A histidine in a loop, just ahead of an exposed strand edge, was the landmark of this site on a putative pterin-4-alpha-carbinolamine dehydratase from Deinococci. Facing it was a 91-residue minibinder. Every structure and binding effect here was computed, and none was measured.

The target: MVTRLNEGEIRNGLQGLPQWALVEGRIEKTFTFDTYAEGVAFAVKVALHAEKVDHHPDSLEIMWGKVKVAYVTHSAGGVTSLDLEAAAQIDALV

The starting binder: GSEEVLELAKLLGEGKLEKFPNDPNTVILVMELPSPLPGGNPFVMRAYIPKSADPKEILEVMKEEVLKHADEEDKEEIRKIFKEAMERLDQ

Predicted complex (target, then binder):
């Protein structure tokens, strides 16, 4: 069982997560790629990872040369340690 | 496992095109993964595609990436899933 983190706890966890930020109650990062196709391939890797660990992003948005990943834990009503752990795991896929 | 890869292929193959309300030059390919448990995270994957691009090319890239992770015995089913998805986009 995971507990919703307060804003200070989230910001402490983000210190170890380059370019992840707290935005409107979610942690988010935009990944940049030279081509749209590279972004699509990355997004599929994120989706596969999420299925394996059974914790999904809140959203995964593929744009030209960019992929935005957002995490929050709906059952906890906010960002949890699962979201911070997922962010680190997603960074490792690049 | 191969079970997660095949399940993902099925969900990606069910993607639907939606209009982007604030930009008529963009369509959105929406792929939705419902949570199997109450209170679990729903998963929405969106590809924002400019009018100059072909959504079938996006599905082709997704297919090739999924196939890299698939067991050999599942690859023909995965190819069929994406072939059918691309055919639906032509309708």
């Amino acid at each position: 069982m995971v507990t919703r983190l307060n804003e200070g706890e989230i910001r402490n966890g983000l210190q170890g997560l380059p370019q992840w930020a707290l935005v409107e109650g979610r942690i988010e990062k935009t990944f940049t790629f030279d081509t749209y196709a590279e972004g699509v391939a990355f997004a599929v890797k994120v989706a596969l990872h999420a299925e394996k660990v059974d914790h999904h992003p809140d959203s995964l948005e593929i744009m030209w040369g960019k992929v935005k990943v957002a995490y929050v834990t709906h059952s906890a009503g906010g960002v949890t340690s699962l979201d911070l752990e997922a962010a680190a795991q997603i960074d490792a896929l690049v | 496992g191969s079970e997660e890869v095949l399940e993902l292929a099925k969900l990606l193959g069910e993607g639907k095109l939606e209009k982007f309300p604030n930009d008529p030059n963009t369509v959105i390919l929406v792929m939705e993964l419902p949570s199997p448990l109450p209170g679990g995270n729903p998963f929405v994957m969106r590809a924002y595609i400019p009018k100059s691009a072909d959504p079938k090319e996006i599905l082709e890239v997704m297919k090739e990436e999924v196939l890299k992770h698939a067991d050999e015995e599942d690859k023909e089913e995965i190819r069929k899933i994406f072939k059918e998805a691309m055919e639906r986009l032509d309708q």

That histidine was target His56, and binder Asn41 hydrogen-bonded to it from a loop. The binder's third strand paired with the target's backbone at Leu60 and Ile62, while its first two helices covered the target helix bearing Val40, Val44 and Leu48. This starting design was the current lead until a mutant outranked it.

## Positions 47 and 69

With alanine 47 to isoleucine and histidine 69 to arginine, the first mutant was expected to bind far more weakly than the current lead. Binder Ile47 still met target Ile62 and also reached Tyr36, but binder Tyr48 lost its hydrogen bond to target Glu61. Binder Arg69 brought a positive charge near target Lys45. Crowding, repulsion or both could have been responsible.

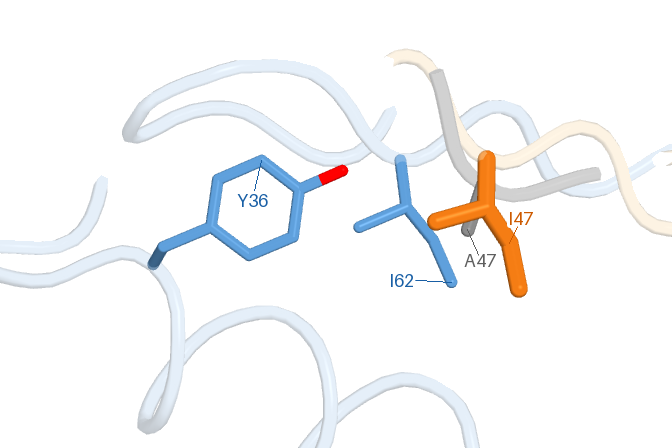
Alanine 47 to isoleucine, with the old side chain gray, the new one orange, and target Tyr36 and Ile62 blue. Throughout, dashed lines are the polar contacts of just the one model drawn; some don't hold up in repeat predictions, and the text doesn't count them.

## Positions 43 and 46

Phenylalanine 43 to leucine with arginine 46 to glycine yielded a binder predicted to grip far less firmly. Binder Leu43 stayed against target His56, Pro57 and Leu60, trading target Ala47 for Ser59. Binder Gly46 kept the backbone hydrogen bonds, though glycine's flexibility may have destabilized the strand. Neither swap was tested alone.

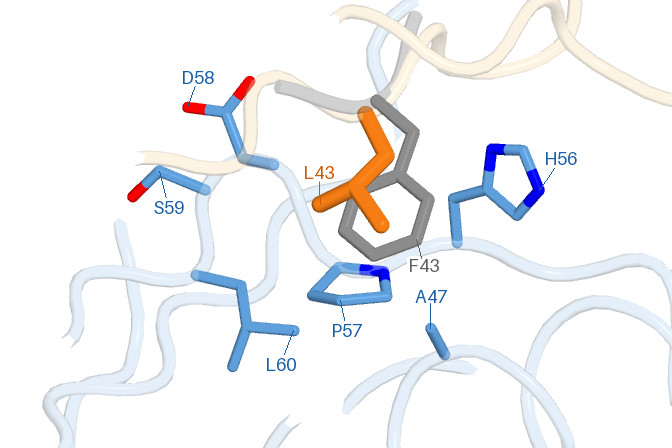
Phenylalanine 43 to leucine, beside target Ala47, His56, Pro57 and Leu60.

## Positions 12 and 45

The mutant with leucine 12 to tyrosine and methionine 45 to tryptophan was modelled as binding far worse. Binder Leu12 had grazed target Val44, and binder Met45 had nestled against target Ala43 and Leu60. The mutant could not be placed reliably, so overcrowding by the rings remained a guess.

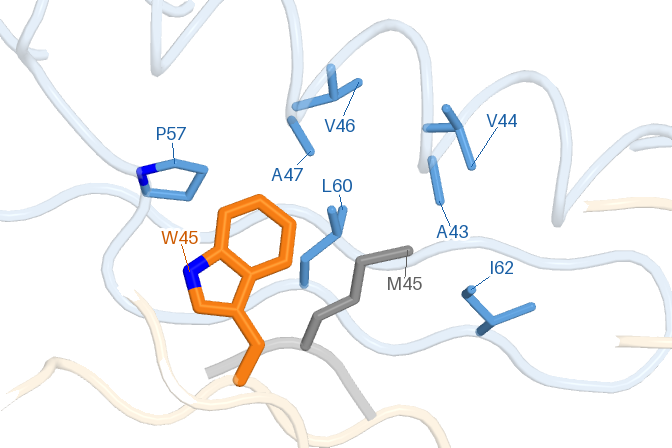
Methionine 45 to tryptophan, laid onto the earlier design's pose, among target Ala43, Val44, Leu60 and Ile62.

## Positions 39 and 66

Next came glycine 39 to tyrosine and valine 66 to tyrosine; their predicted standing was far below the current lead. Binder Tyr39, like the glycine, only brushed target Ser75. Binder Tyr66 leaned on target Val44, but binder Met45 and Ile58 lost target Ala43 and Val40, respectively. Added bulk may have disturbed the existing fit.

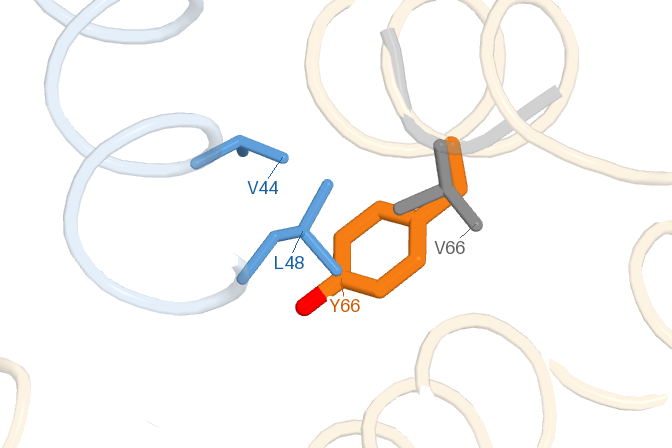
Valine 66 to tyrosine, near target Val44 and Leu48.

## Position 47

So here was the deal with alanine 47 to leucine: predicted binding got worse. Either side chain touched target Ile62, so the contacts offered no explanation. Since this swap came alone, it suggested that the position preferred a small residue, consistent with the earlier isoleucine mutant.

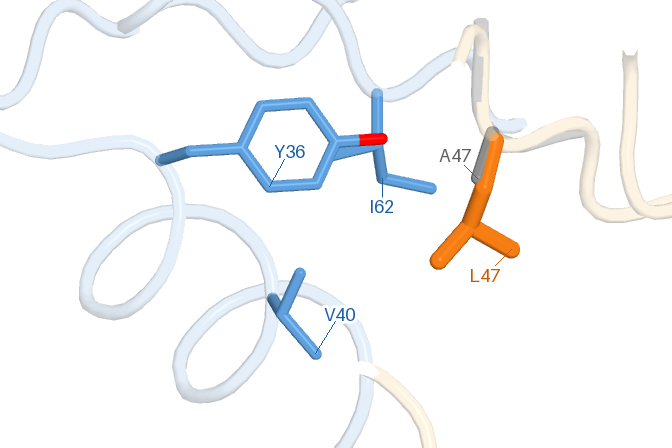
Alanine 47 to leucine, facing target Tyr36, Val40 and Ile62.

## Positions 41 and 46

After asparagine 41 to leucine and arginine 46 to leucine, the computed affinity was lower. Binder Asn41 had hydrogen-bonded to the backbone of target His56, Val72 and His74; leucine, lacking a side-chain amide, merely rested against His74. Binder Leu46 kept the strand pairing and added contact with target Glu61. The lost hydrogen bonds seemed the likelier cause, though neither swap was isolated.

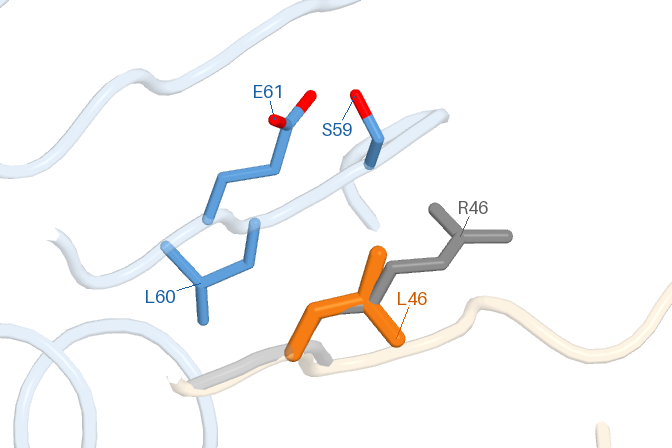
Arginine 46 to leucine, alongside target Ser59, Leu60 and Glu61.

## Positions 12 and 40

One would have expected the mutant with leucine 12 to tyrosine and glycine 40 to threonine to bind far more weakly, going by the prediction. Binder Tyr12 made fuller contact with target Val44, and position 40 stayed clear of the target. The contacts left the drop unexplained; strain within the binder was one possibility.

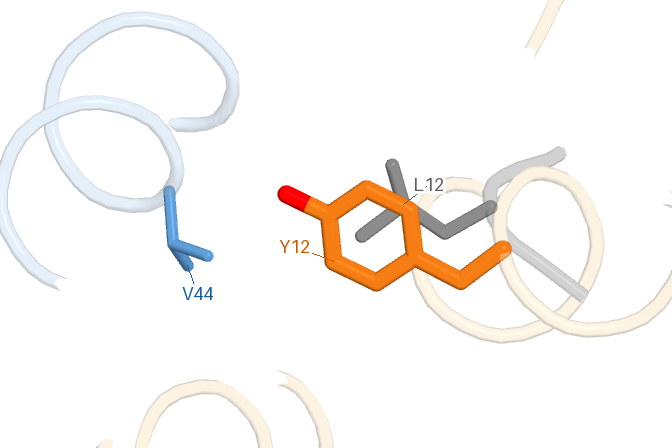
Leucine 12 to tyrosine, next to target Val44.

## Positions 8 and 65

Leucine 8 to serine with glutamate 65 to lysine gave a far looser predicted grip. Binder Leu8 had covered target Ala47 and Leu48, and binder Glu65 had lain along target Ala41, Val44 and Lys45. No trustworthy arrangement emerged for the mutant. Plausibly, serine gave up hydrophobic cover while the new lysine repelled target Lys45.

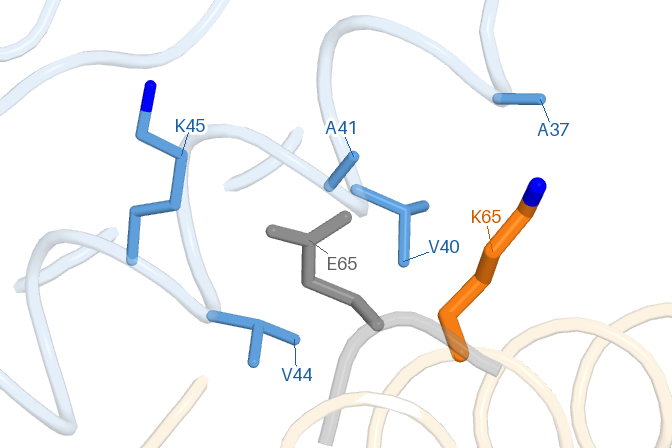
Glutamate 65 to lysine, with target Ala41, Val44 and Lys45.

## Position 65

The glutamate 65 to isoleucine mutant bound worse in the prediction. Isoleucine touched the same target residues, Ala41, Val44 and Lys45, so the contacts did not account for it. Perhaps the glutamate's negative charge had been useful near that lysine, or the branched isoleucine suited the helix less well.

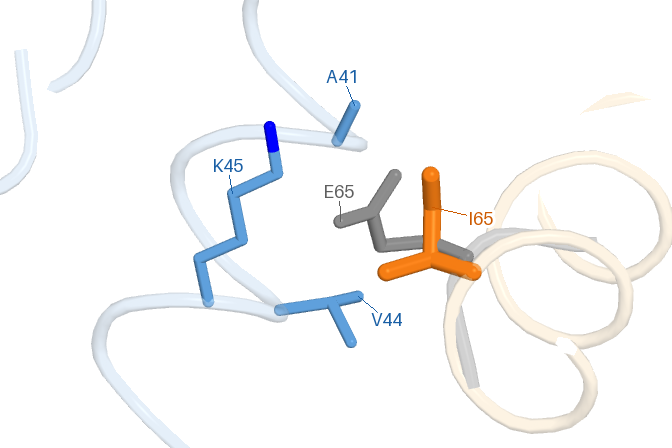
Glutamate 65 to isoleucine, against target Ala41, Val44 and Lys45.

## Positions 8 and 44

Leucine 8 to phenylalanine and valine 44 to proline were together predicted to underperform the current lead by a wide margin. Proline has no backbone NH to donate, and binder position 44 lost its backbone hydrogen bond with target Leu60. Binder Phe8 kept no lasting contact, and binder Glu4 left target Glu51. Both strand and helix appeared to have been dislodged.

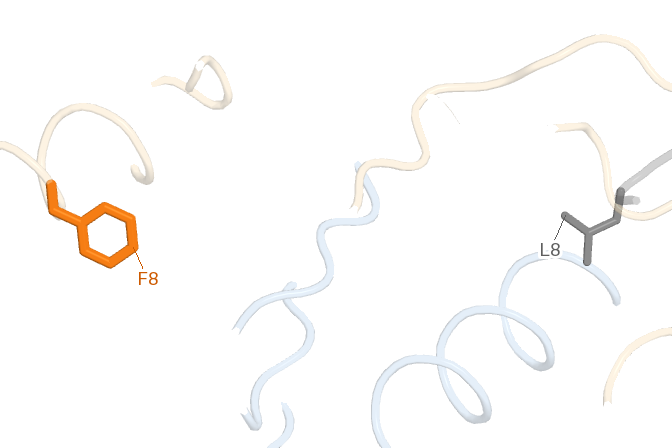
Leucine 8 to phenylalanine, with the old binder laid onto the new pose and no target residue close enough to draw.

## Position 79

Here was the story with arginine 79 to glutamate: predicted binding stayed about the same. This position on the binder's third helix had no stable contact with the target either way, which probably made the charge reversal harmless. The swap was not kept.

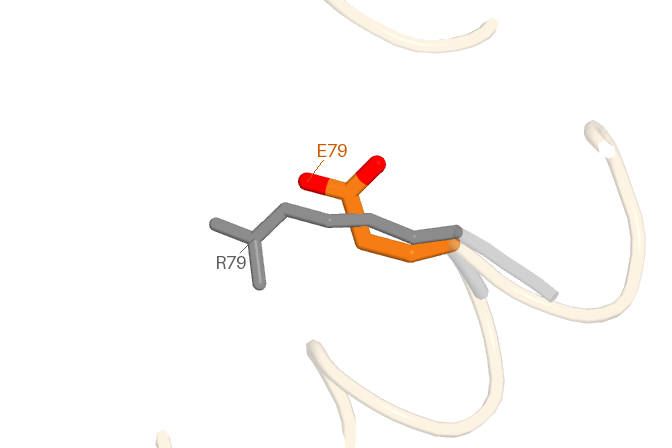
Arginine 79 to glutamate, with no target residue near enough to show.

## Position 65 again

After glutamate 65 to serine, the modelled affinity fell. The short serine reached target Val44 but no longer Ala41 or Lys45. Along the same helix, binder Ile58 lost target Val40, and binder Val66 replaced Met62 against target Val44. Taken with isoleucine and lysine, this suggested that both reach and negative charge mattered.

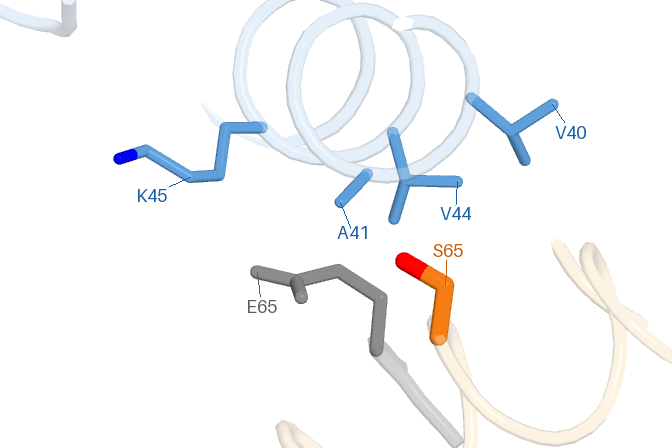
Glutamate 65 to serine, opposite target Val40, Ala41, Val44 and Lys45.

## Position 46

The arginine 46 to lysine mutant was expected to bind about as tightly as the current lead. The backbone hydrogen bonds to target Leu60 and Ile62 persisted, and one long, positive side chain apparently served as well as another. The starting design stayed in place.

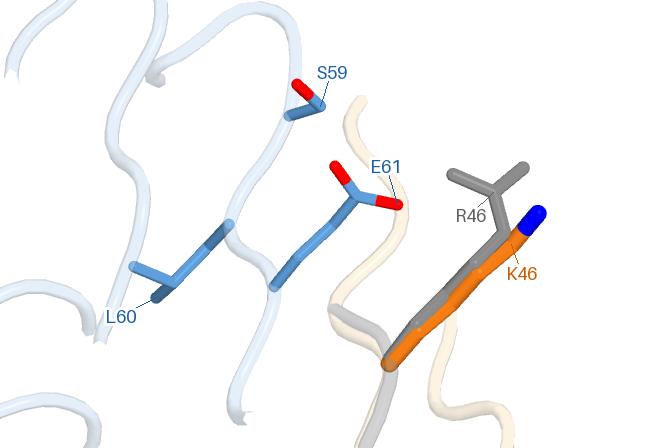
Arginine 46 to lysine, beside target Ser59, Leu60 and Glu61.

## Positions 7 and 58

Glutamate 7 to arginine with isoleucine 58 to valine yielded a binder predicted to grip more firmly. Binder Glu7 had made no lasting contact, whereas Arg7 formed a salt bridge with target Glu51. The smaller binder Val58 kept target Val40 and let go of Tyr36. The charge pair was an appealing explanation, but the swaps were never separated. Both were carried forward in what became the current lead.

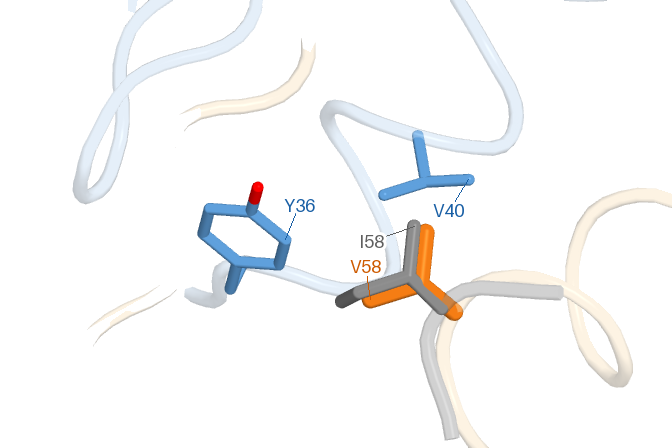
Isoleucine 58 to valine, near target Tyr36 and Val40.

## Position 22

The asparagine 22 to aspartate mutant was computed to bind about as well as the current lead. Neither residue engaged the target from this binder loop, so the added charge presumably had little to act on. The swap was left behind.

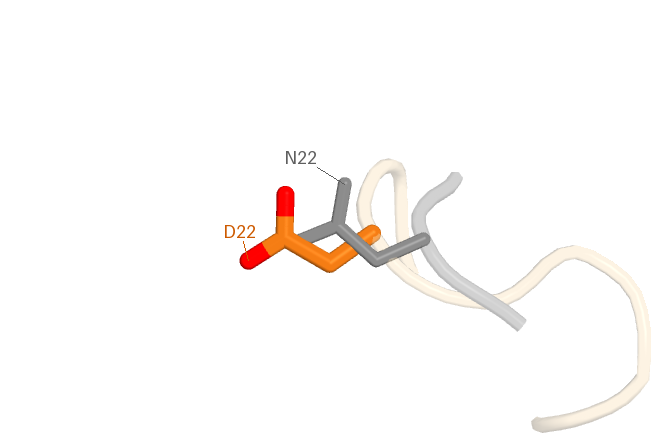
Asparagine 22 to aspartate, with no target residue within drawing distance.

## Position 43

Phenylalanine 43 to glycine outperformed the current lead in the prediction. The ring had contacted target Ala47, His56, Pro57, Asp58 and Leu60, whereas glycine only skimmed His56 through Asp58. Elsewhere, binder Leu33 now met target His56, binder Ser35 hydrogen-bonded to target Asp54, and binder Glu4 reached target Lys52. Binder Leu37 and Asn41 gave up packing against target Asp54 and His74, respectively.

Removing the side chain may have let the surrounding binder settle against the target loop, which the earlier leucine might have been too bulky to allow. This mutant became the current lead.

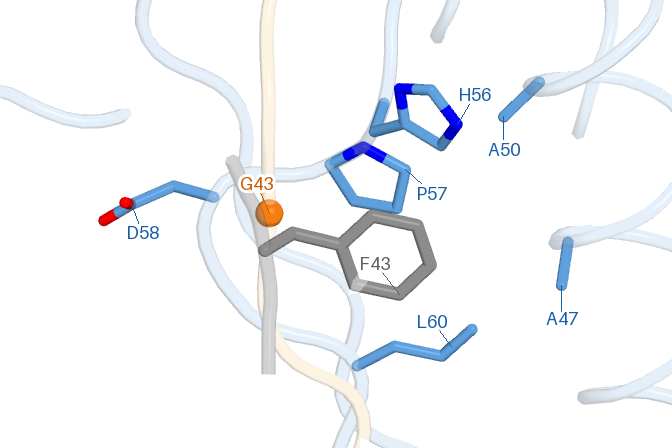
Phenylalanine 43 to glycine, among target Ala47, His56, Pro57, Asp58 and Leu60.

## Positions 8 and 48

As for leucine 8 to tyrosine with tyrosine 48 to phenylalanine, predicted binding was far worse. Binder Tyr8 retained target Ala47, Leu48 and Glu51. Binder Phe48 kept its backbone bonds but, lacking the hydroxyl, lost the hydrogen bond to target Glu61. Binder Pro42 also lost its bond to target His74, and binder Val58 slipped off target Val40. Either swap could have contributed.

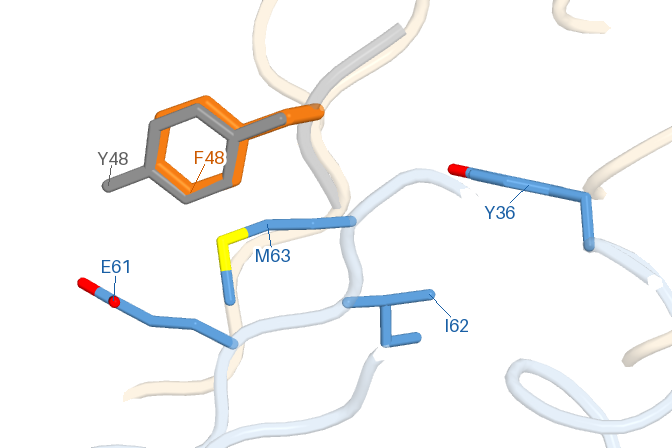
Tyrosine 48 to phenylalanine, with target Tyr36, Glu61, Ile62 and Met63.

## Positions 8 and 61

After leucine 8 to valine and valine 61 to glutamate, the computed affinity was about the same. Binder Val8 preserved the leucine's contacts, and binder Glu61 still lay against target Ala37 and Val40, although binder Val58 lost the latter. Both swaps seemed tolerated, unless their effects cancelled, and neither was kept.

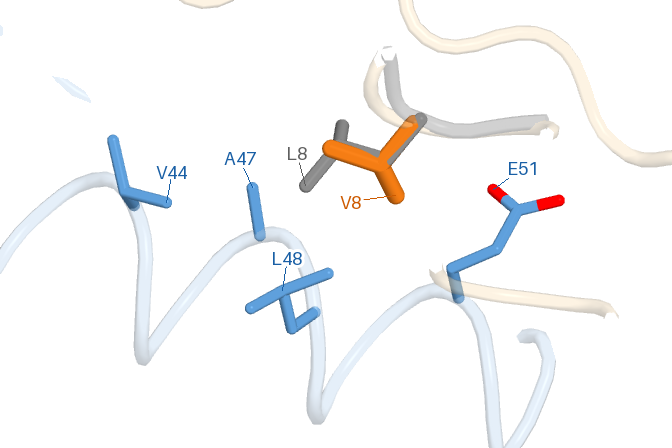
Leucine 8 to valine, facing target Val44, Ala47, Leu48 and Glu51.

## Positions 8 and 47

With leucine 8 to tyrosine and alanine 47 to aspartate, the mutant was expected to bind far more weakly than the current lead. Binder Tyr8 again held the leucine's contacts. Binder Asp47 gained a hydrogen bond to target Tyr36, but binder Tyr48 lost its backbone bond to that residue, and binder Val58 lost target Val40. A charge against hydrophobic target Ile62 may have been costly, as may the ring at binder position 8.

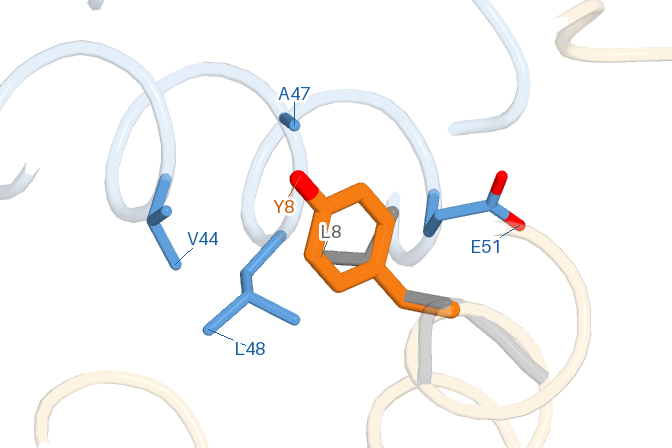
Leucine 8 to tyrosine, beside target Val44, Ala47, Leu48 and Glu51.

## The best design and its interface

The best design overall carried glutamate 7 to arginine, phenylalanine 43 to glycine and isoleucine 58 to valine. It was predicted to bind far better than the start, with a confidently modelled interface.

Its sequence: GSEEVLRLAKLLGEGKLEKFPNDPNTVILVMELPSPLPGGNPGVMRAYIPKSADPKEVLEVMKEEVLKHADEEDKEEIRKIFKEAMERLDQ

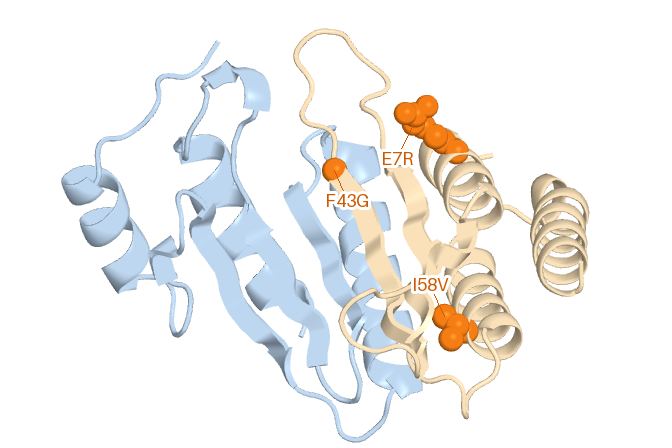
The whole final complex, with the target pale blue, the binder pale orange and the side chains that differ from the start as orange spheres.

So what did this target want from a binder? The predictions favored an intact strand pairing, with binder positions 44, 46 and 48 bonded to the backbone of target Asp58, Leu60 and Ile62. Along that binder strand they favored glycine at 43, methionine at 45, arginine or lysine at 46, a small alanine at 47 and tyrosine at 48. Nearby, binder Asn41 and Ser35 supplied hydrogen bonds to the target loops.

Against the target helix, the favored binders offered aliphatic leucine or valine at 8, hydrophobic residues at 58 and 62, glutamate at 65 near target Lys45, and arginine at 7 opposite target Glu51.

The clearest things to avoid, from single swaps, were leucine at binder position 47, isoleucine or serine at 65, and the phenylalanine ring at 43. Less certainly, because they came in pairs, the predictions disfavored proline at 44, glycine at 46, aspartate at 47, lysine at 65, aromatic rings at 8, 12 or 45, and removing the hydrogen-bonding groups at 41 and 48.